# Antibody variants against a bacterial sugar epimerase

The target was dTDP-4-dehydrorhamnose 3,5-epimerase from Pseudomonadota, an enzyme of rhamnose biosynthesis. The site comprised strands and loops near its N-terminus, together with a stretch from the middle of its sequence.

Target sequence: MDKGVTLFPGVIVTPLNKVHHSKGDIFHVLKRSESSYSDFGEAYFTSVYAGVTKGWKKHTRMRMNLVVPVGDVTFFIHCEKEGKTESITLGGKHYARLTIEPGYWVAFRGEEQAINLVLNIASLPHDPLEAESFELNRFPLS

Starting antibody Fv: VH: EVQLVESGGGLVKPGGSLRLSCAASGYTITSSAIHWVRQAPGKGLEWIGYIFLKSEYTHYNEKFKTRFTISVDKAKNSAYLQMNSLRAEDTAVYYCTRRRSFFMTLAYWGQGTLVTVSS VL: DIQMTQSPSSLSASVGDRVTITCRASEDIQDVLAWYQQKPGKVPKLLIYDADTLQTGVPSRFSGTGSGTDYTLTISSLQPEDVATYFCQQGLFEPTTFGQGTKLEIK

Modelled complex:
């Protein structure tokens, strides 16, 4: 099984291989054959400075597959159905893919002083009609 | 102070069924999953599955998925383990547990309830 | 499923001895490794989580080390109350899995 840990019914953390190589490690991300994959719309990197939190954002149709290849990033996921925010820090210590189904509010904070880099492999290309935003004070971060 | 109390264990014949209960007390566990784990006499620990109390989302160890069902009664703040088609190897102490955090480290344990499957 | 293999299956030691128990995972579990103590007739008690972090209230003679697939629980100076069975657990992959246990006795 390639399952990791479930934070909410539609939010899964899947551990990923970081294969050591003398000339540079190989960071596995996502295969089309994995259950976390649904479709490819676009892929992008976003960054976040230490102590800075971006969000809240909710996608109503996009599945996100997120990894942190550089730095450490704490993701905050608010589930309206559960009335709760959960968090997880991904990066060098816990290299894993965070898969988020549509309908969850997401914010994220950089933890490393240098670069904190997030890759999103999204199931849809950018479409503002399926995304919503709120200011950070809309939901508690913990 | 989180307390988990299992009940419903006892003697049952092979092929029989039994429902175990896990009552949460001390304070409400509204957003955490309740896990079931068993331990055969003198043996190690084996994870069965969990349920999220609010959403009722469940996940099972594939070994048990066809015979065991986890459910919840929100009004009683309780989870249940329904065990069907019981076999002698299902003889064990059954615990309900709760995660320490988002990883599967299980920090909170009930006292367990013994299930004996025997002719 | 991730196999967790403990060594040894049992051991006897004297009060004051340094005791070492090892746990090997069949795949890299990224330090998401817990150690439990189960005294006779009691429920398991969490001692160490994240490979090296003591749970609140656990005596400092207990320590954990390791990374990747290889992990170690150490009791620096064995006490009479440490008679128990010790289990490791990986908490990274579902299904979560446990070592078979190590029974520790006093000589």

Antibody residues are marked HC (heavy chain) or LC (light chain) and numbered sequentially along each chain; unmarked residues belong to the target. All structures and binding effects below were computed, and none was measured.

## CDR-L1 and the heavy-chain loops

The first variant changed HC His59 to Gln and LC Gln30 to Met. The histidine had no steady contact, while the glutamine packed against target His94 and hydrogen-bonded to the Tyr95 backbone. Predicted affinity decreased, and the starting design was retained. No reliable pose emerged, but methionine cannot replace a side-chain amide's hydrogen bond, which may have contributed.

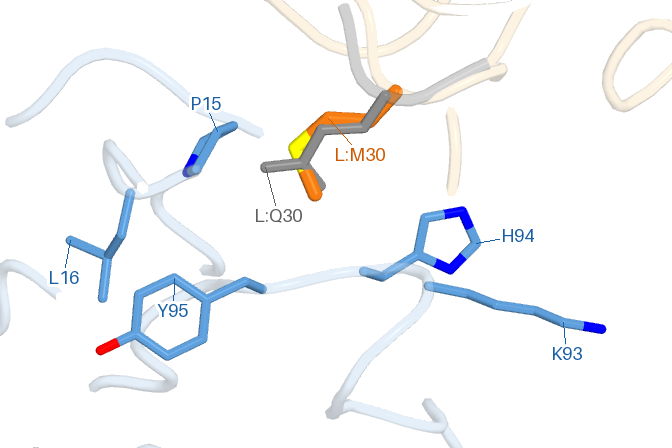
LC Gln30 to Met near target His94 and Tyr95, with the old side chain gray, the new one orange and target residues blue. Here and below, any dashes link polar atoms that lie close in one sampled model; only those that persist from model to model count as bonds in the text.

HC Arg99 to Lys was next paired with LC Asp31 to Tyr. The arginine had hydrogen-bonded to the backbone of target Thr6, and the aspartate had no regular partner. The modelled interaction got stronger, making this the best design so far. HC Lys99 only grazed Thr6, but LC Tyr31 packed against Lys93. An aromatic ring lying along a lysine's hydrocarbon chain could explain the gain, although neither change was tested alone.

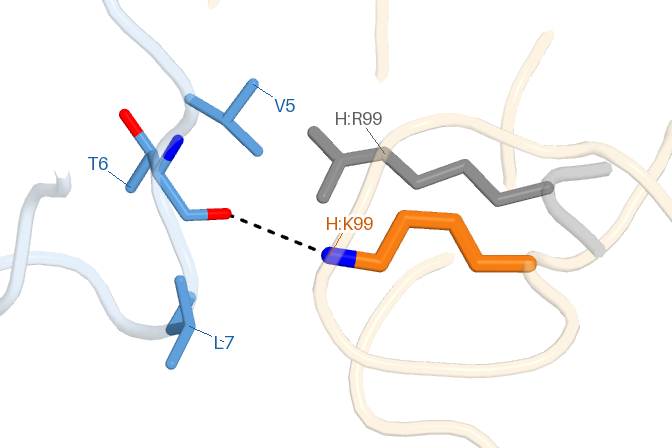
HC Arg99 to Lys beside target Val5, Thr6 and Leu7.

## CDR-H2 and its light-chain counterparts

HC Phe52 to Ile was then combined with LC Tyr31 to Gln. The phenylalanine lay against target Phe8, Pro9 and Glu82, and the tyrosine against Lys93. Predicted affinity fell sharply. The complex could not be placed with confidence; removing a packing ring from each chain was a plausible cause.

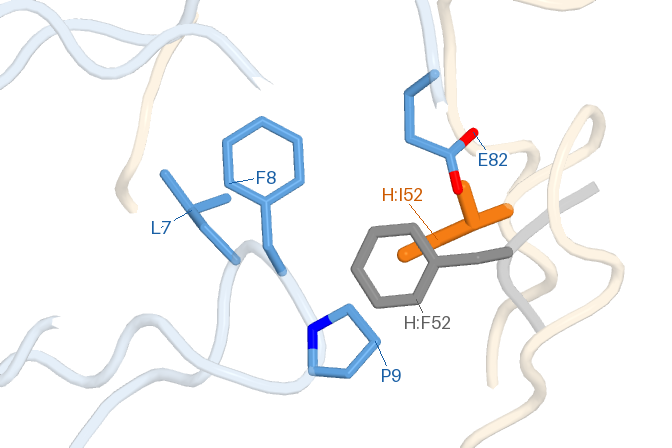
HC Phe52 to Ile near target Phe8, Pro9 and Glu82.

The same rings, with the same contacts, were replaced by changing HC Phe52 to Met and LC Tyr31 back to Asp. The modelled interaction became much weaker, again without a dependable pose. Because LC Asp31 had been compatible with a pose in the starting design, suspicion fell mainly on the methionine, which is hydrophobic but lacks a flat face.

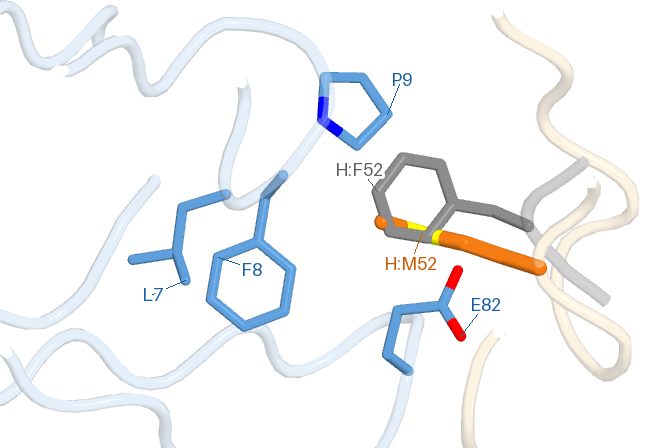
HC Phe52 to Met near target Phe8, Pro9 and Glu82.

Another variant changed HC Tyr50 to Asp and LC Phe93 to Leu. The tyrosine brushed target Thr6, and the phenylalanine packed on Lys3 and Pro15. Predicted affinity decreased. HC Asp50 had no steady contact, while LC Leu93 kept both partners and added Gly4, and HC His59 now hydrogen-bonded to Thr6. These contacts did not explain the decline, though an unpaired charge near the interface may have been costly.

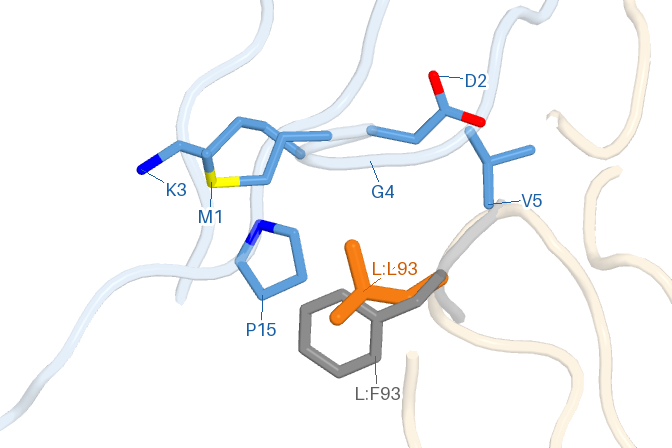
LC Phe93 to Leu near target Lys3, Gly4 and Pro15.

HC Phe52 to Tyr and HC Phe103 to Tyr each added a hydroxyl, to the rings contacting target Phe8, Pro9 and Glu82 and target His94, respectively. A large decrease in predicted affinity followed, and the pose was uncertain. At least one site may have lacked room or a partner for the hydroxyl.

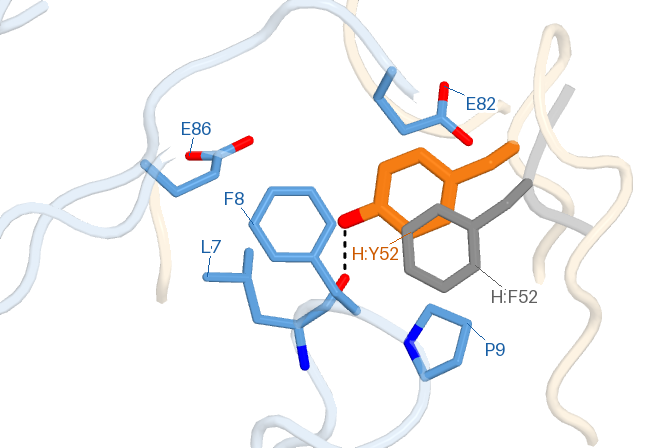
HC Phe52 to Tyr near target Phe8, Pro9, Glu82 and Glu86.

## CDR-H1, CDR-H2 and the Glu82 region

In CDR-H1, HC Thr30 was changed to Ser and HC Ser32 to Pro. The threonine's backbone hydrogen-bonded to target Lys84, and the serine lightly touched Phe8, Glu82, Lys84 and Glu86. Predicted affinity increased, and both changes were carried forward. HC Ser30 kept the backbone bond, HC Pro32 made only slight contact, and HC Phe52 gained packing on Thr6 and Leu7. The benefit may therefore have been indirect, through a shift in how the loops sat.

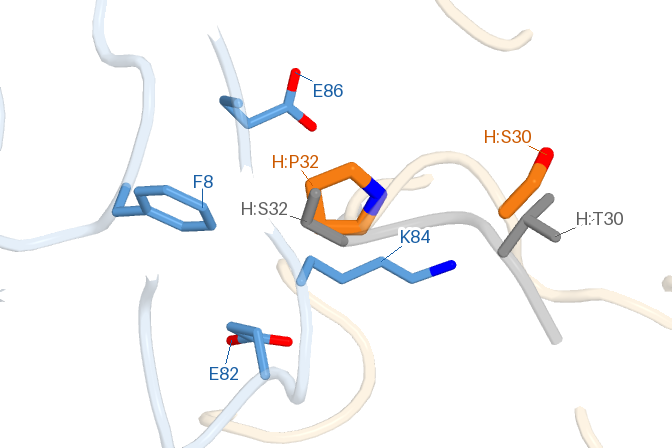
HC Ser32 to Pro and HC Thr30 to Ser near target Phe8, Glu82, Lys84 and Glu86.

HC Lys54 to Asp came with LC Phe93 to Tyr. The lysine packed on target Glu82 and hydrogen-bonded to its backbone; the phenylalanine rested on Lys3 and Pro15. The modelled interaction weakened greatly. LC Tyr93 preserved the old contacts, whereas HC Asp54 lost the hydrogen bond and placed a negative charge beside Glu82, making repulsion the likelier cause. LC Glu94 also lost its backbone bond to Gly4.

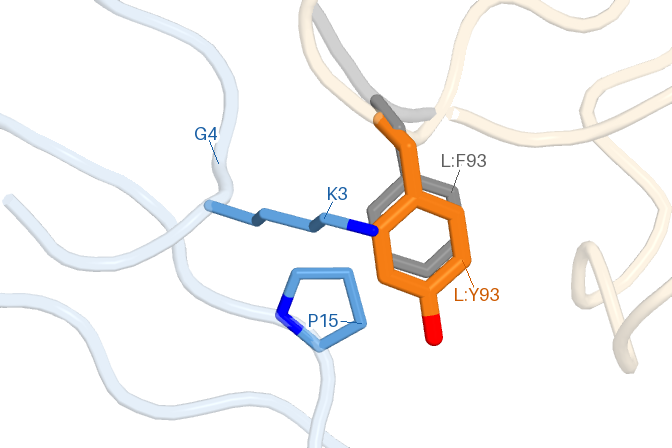
LC Phe93 to Tyr near target Lys3, Gly4 and Pro15.

The following variant returned HC Ser30 to Thr and changed HC Tyr57 to Val. These residues had provided a backbone hydrogen bond to target Lys84 and packing on Pro9, respectively. Predicted affinity went down. HC Thr30 merely grazed Glu86, HC Val57 still reached Pro9, and LC Glu94 lost contacts with Val5 and Thr6. Threonine had bonded to Lys84 in earlier designs, so a shifted pose, perhaps due to the smaller valine, seemed plausible.

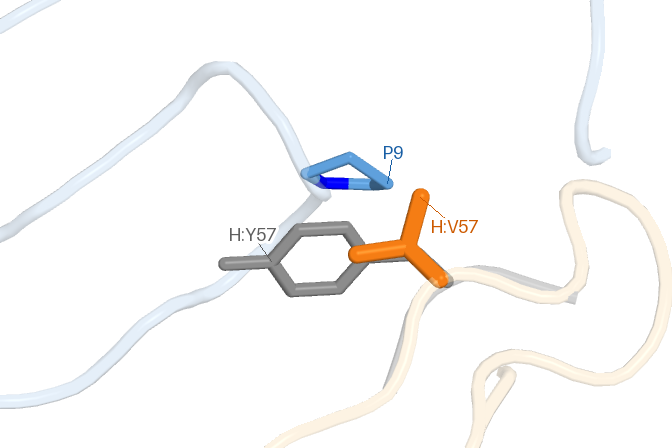
HC Tyr57 to Val beside target Pro9.

## CDR-H3, CDR-H1 and the strand at Glu86

HC Phe102 to Gly was combined with LC Phe93 to Tyr. The HC ring packed on target Leu7, Ser87 and Ile88, and the LC ring on Lys3 and Pro15. Predicted affinity rose substantially, and this became the best design so far. HC Gly102 hydrogen-bonded through its backbone to Glu86 and to the Ser87 backbone, HC Lys99 formed a salt bridge with Glu86, and LC Tyr93 packed on Asp2 and Pro15. Removing the ring probably let CDR-H3 approach the strand closely enough for polar pairing, although the tyrosine's share was not isolated.

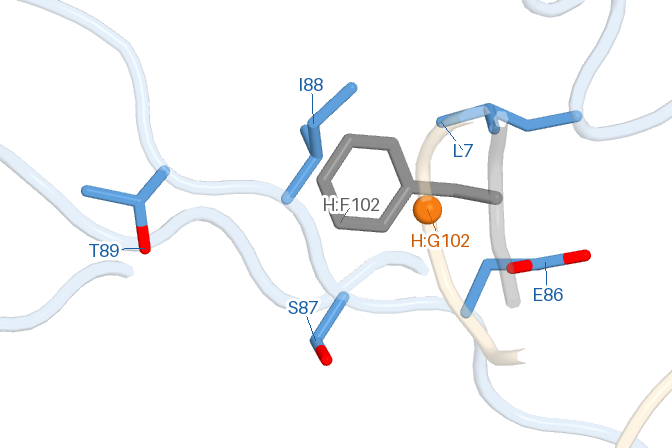
HC Phe102 to Gly near target Leu7, Glu86, Ser87 and Ile88.

HC Ile29 to Ser and HC Pro32 to Ser were tested next. The isoleucine packed on target Lys84 and made a backbone hydrogen bond to it, while the proline lay against Phe8, Glu82 and Lys84. Predicted affinity was essentially unchanged, and the variant was not adopted. HC Ser29 only skimmed Thr85 and Ser142, whereas HC Ser32 still packed on Glu82 and Lys84. This edge of the interface appeared tolerant of small polar residues.

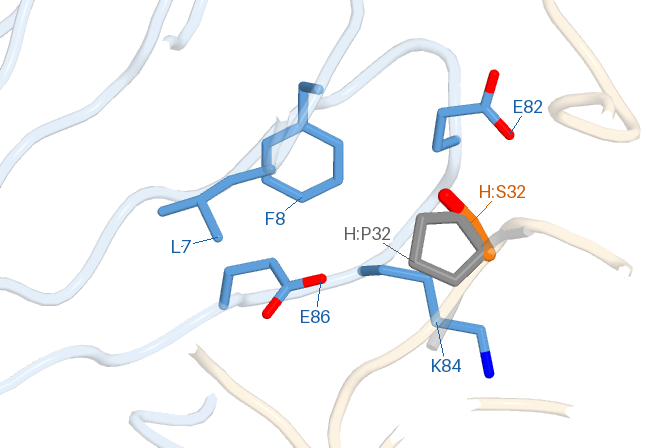
HC Pro32 to Ser near target Phe8, Glu82 and Lys84.

## The light-chain loops and their heavy-chain counterparts

HC Phe103 to Leu was paired with LC Glu94 to Arg. The phenylalanine packed on target Ile88 and His94. The glutamate packed on Gly4 and Val5 and hydrogen-bonded to the backbones of Lys3 and Thr6. The modelled interaction was far weaker. HC Leu103 kept Ile88 but exchanged His94 for Val5 and Val13. LC Arg94 bonded to the backbones of Asp2, Lys3 and Gly4 but lost the packing and the Thr6 bond, perhaps because arginine cannot accept a hydrogen bond as a carboxylate does.

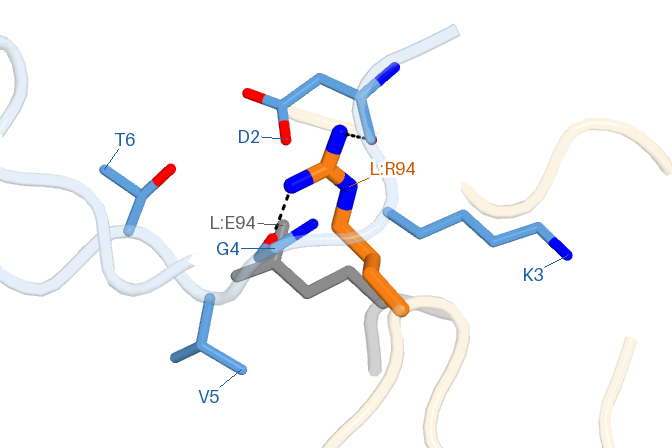
LC Glu94 to Arg along target Asp2 through Thr6.

HC Ser31 to Lys and LC Leu92 to Arg replaced a residue that barely reached target Glu86 and one that packed on Pro15. Predicted affinity dropped steeply. HC Lys31 found no steady partner, while LC Arg92 kept Pro15 and added hydrogen bonds to the Leu16 and Tyr95 backbones. HC Ser101, however, lost its bonds to Glu86 and Ser87, suggesting that the longer side chains disturbed the fit of CDR-H3.

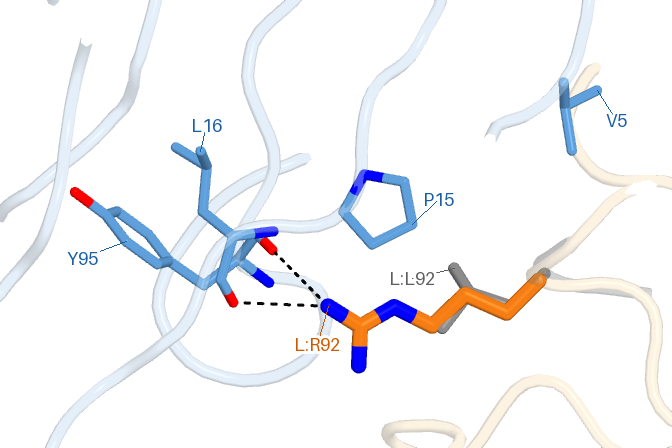
LC Leu92 to Arg near target Pro15, Leu16 and Tyr95.

HC Phe103 to Leu was also tried with LC Gln30 to Asn. The ring contacted target Ile88 and His94, and the glutamine packed on His94 and Tyr95 within a hydrogen-bond network involving Leu16, His94 and Tyr95. The modelled interaction weakened markedly. The leucine again left His94 for Val5 and Val13, and the shorter asparagine bonded only to the Lys93 backbone. Both positions thus lost His94, a likely contributor to the decline.

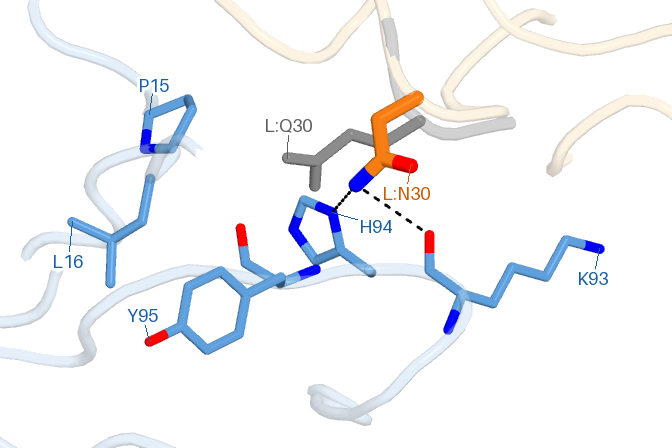
LC Gln30 to Asn near target Leu16, Lys93, His94 and Tyr95.

## The heavy-chain centre and CDR-L3

HC Phe52 to Ile was combined with HC Lys99 to Asp. The ring now spanned target Thr6 through Pro9 as well as Glu82, and the lysine formed the salt bridge with Glu86. Predicted affinity decreased greatly, with no trustworthy pose. Reduced packing and a negative charge facing Glu86 could each have been responsible.

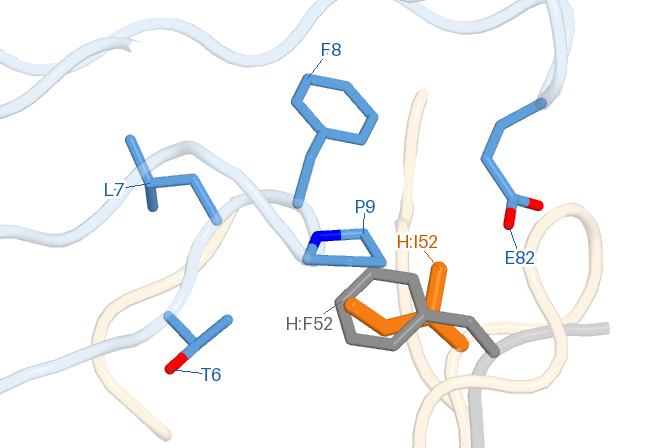
HC Phe52 to Ile, laid onto the earlier design's pose, near target Thr6 through Pro9 and Glu82.

HC Gly102 to Met came with LC Leu92 to Val. The glycine's backbone bonded to target Glu86 and Ser87, and the leucine packed on Pro15. The modelled interaction became much weaker. LC Val92 retained Pro15, but HC Met102 packed on Ile88 in place of the backbone bonds, and the HC Lys99 salt bridge disappeared. Like the original phenylalanine, methionine probably held the loop away from the strand.

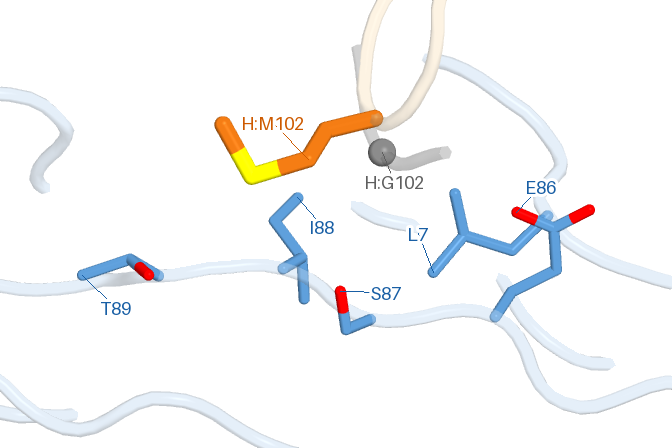
HC Gly102 to Met near target Glu86, Ser87 and Ile88.

## The interface as a whole

The best design overall was the variant that introduced HC Gly102 and LC Tyr93. It also carried HC Ser30, HC Pro32, HC Lys99 and LC Tyr31. Its predicted affinity was far above that of the starting design, and its interface was modelled with confidence.

Final sequence: VH: EVQLVESGGGLVKPGGSLRLSCAASGYTISSPAIHWVRQAPGKGLEWIGYIFLKSEYTHYNEKFKTRFTISVDKAKNSAYLQMNSLRAEDTAVYYCTRKRSGFMTLAYWGQGTLVTVSS VL: DIQMTQSPSSLSASVGDRVTITCRASEDIQYVLAWYQQKPGKVPKLLIYDADTLQTGVPSRFSGTGSGTDYTLTISSLQPEDVATYFCQQGLYEPTTFGQGTKLEIK

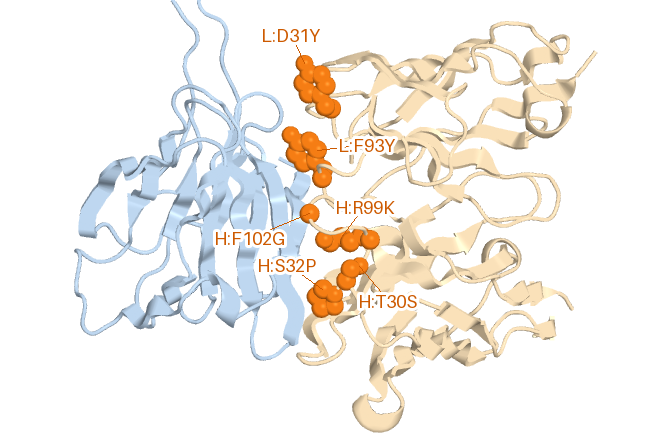
The whole final complex, with the target pale blue, the antibody pale orange and side chains that differ from the start as orange spheres.

Since changes always came in pairs, preferences at single positions remained inferences. Against target Glu86 and Ser87, the predictions favored a closely fitting CDR-H3, with glycine at HC 102, a hydrogen-bonding serine at HC 101 and a positive lysine at HC 99. They favored aromatic packing from HC Phe52 on Thr6 through Pro9, HC Phe103 on Ile88 and His94, and LC Tyr31 on Lys93, with LC Leu92 and an aromatic LC 93 covering Pro15. Among polar residues, they favored LC Gln30 for its reach to His94 and Tyr95, LC Glu94 along the N-terminal strand, and HC Lys54 beside Glu82.

The predictions disfavored bulk at HC 102, acidic residues facing Glu82 or Glu86, replacement of HC Phe52 even by tyrosine, and arginine at LC 92 or LC 94, where new hydrogen bonds came with the loss of established contacts.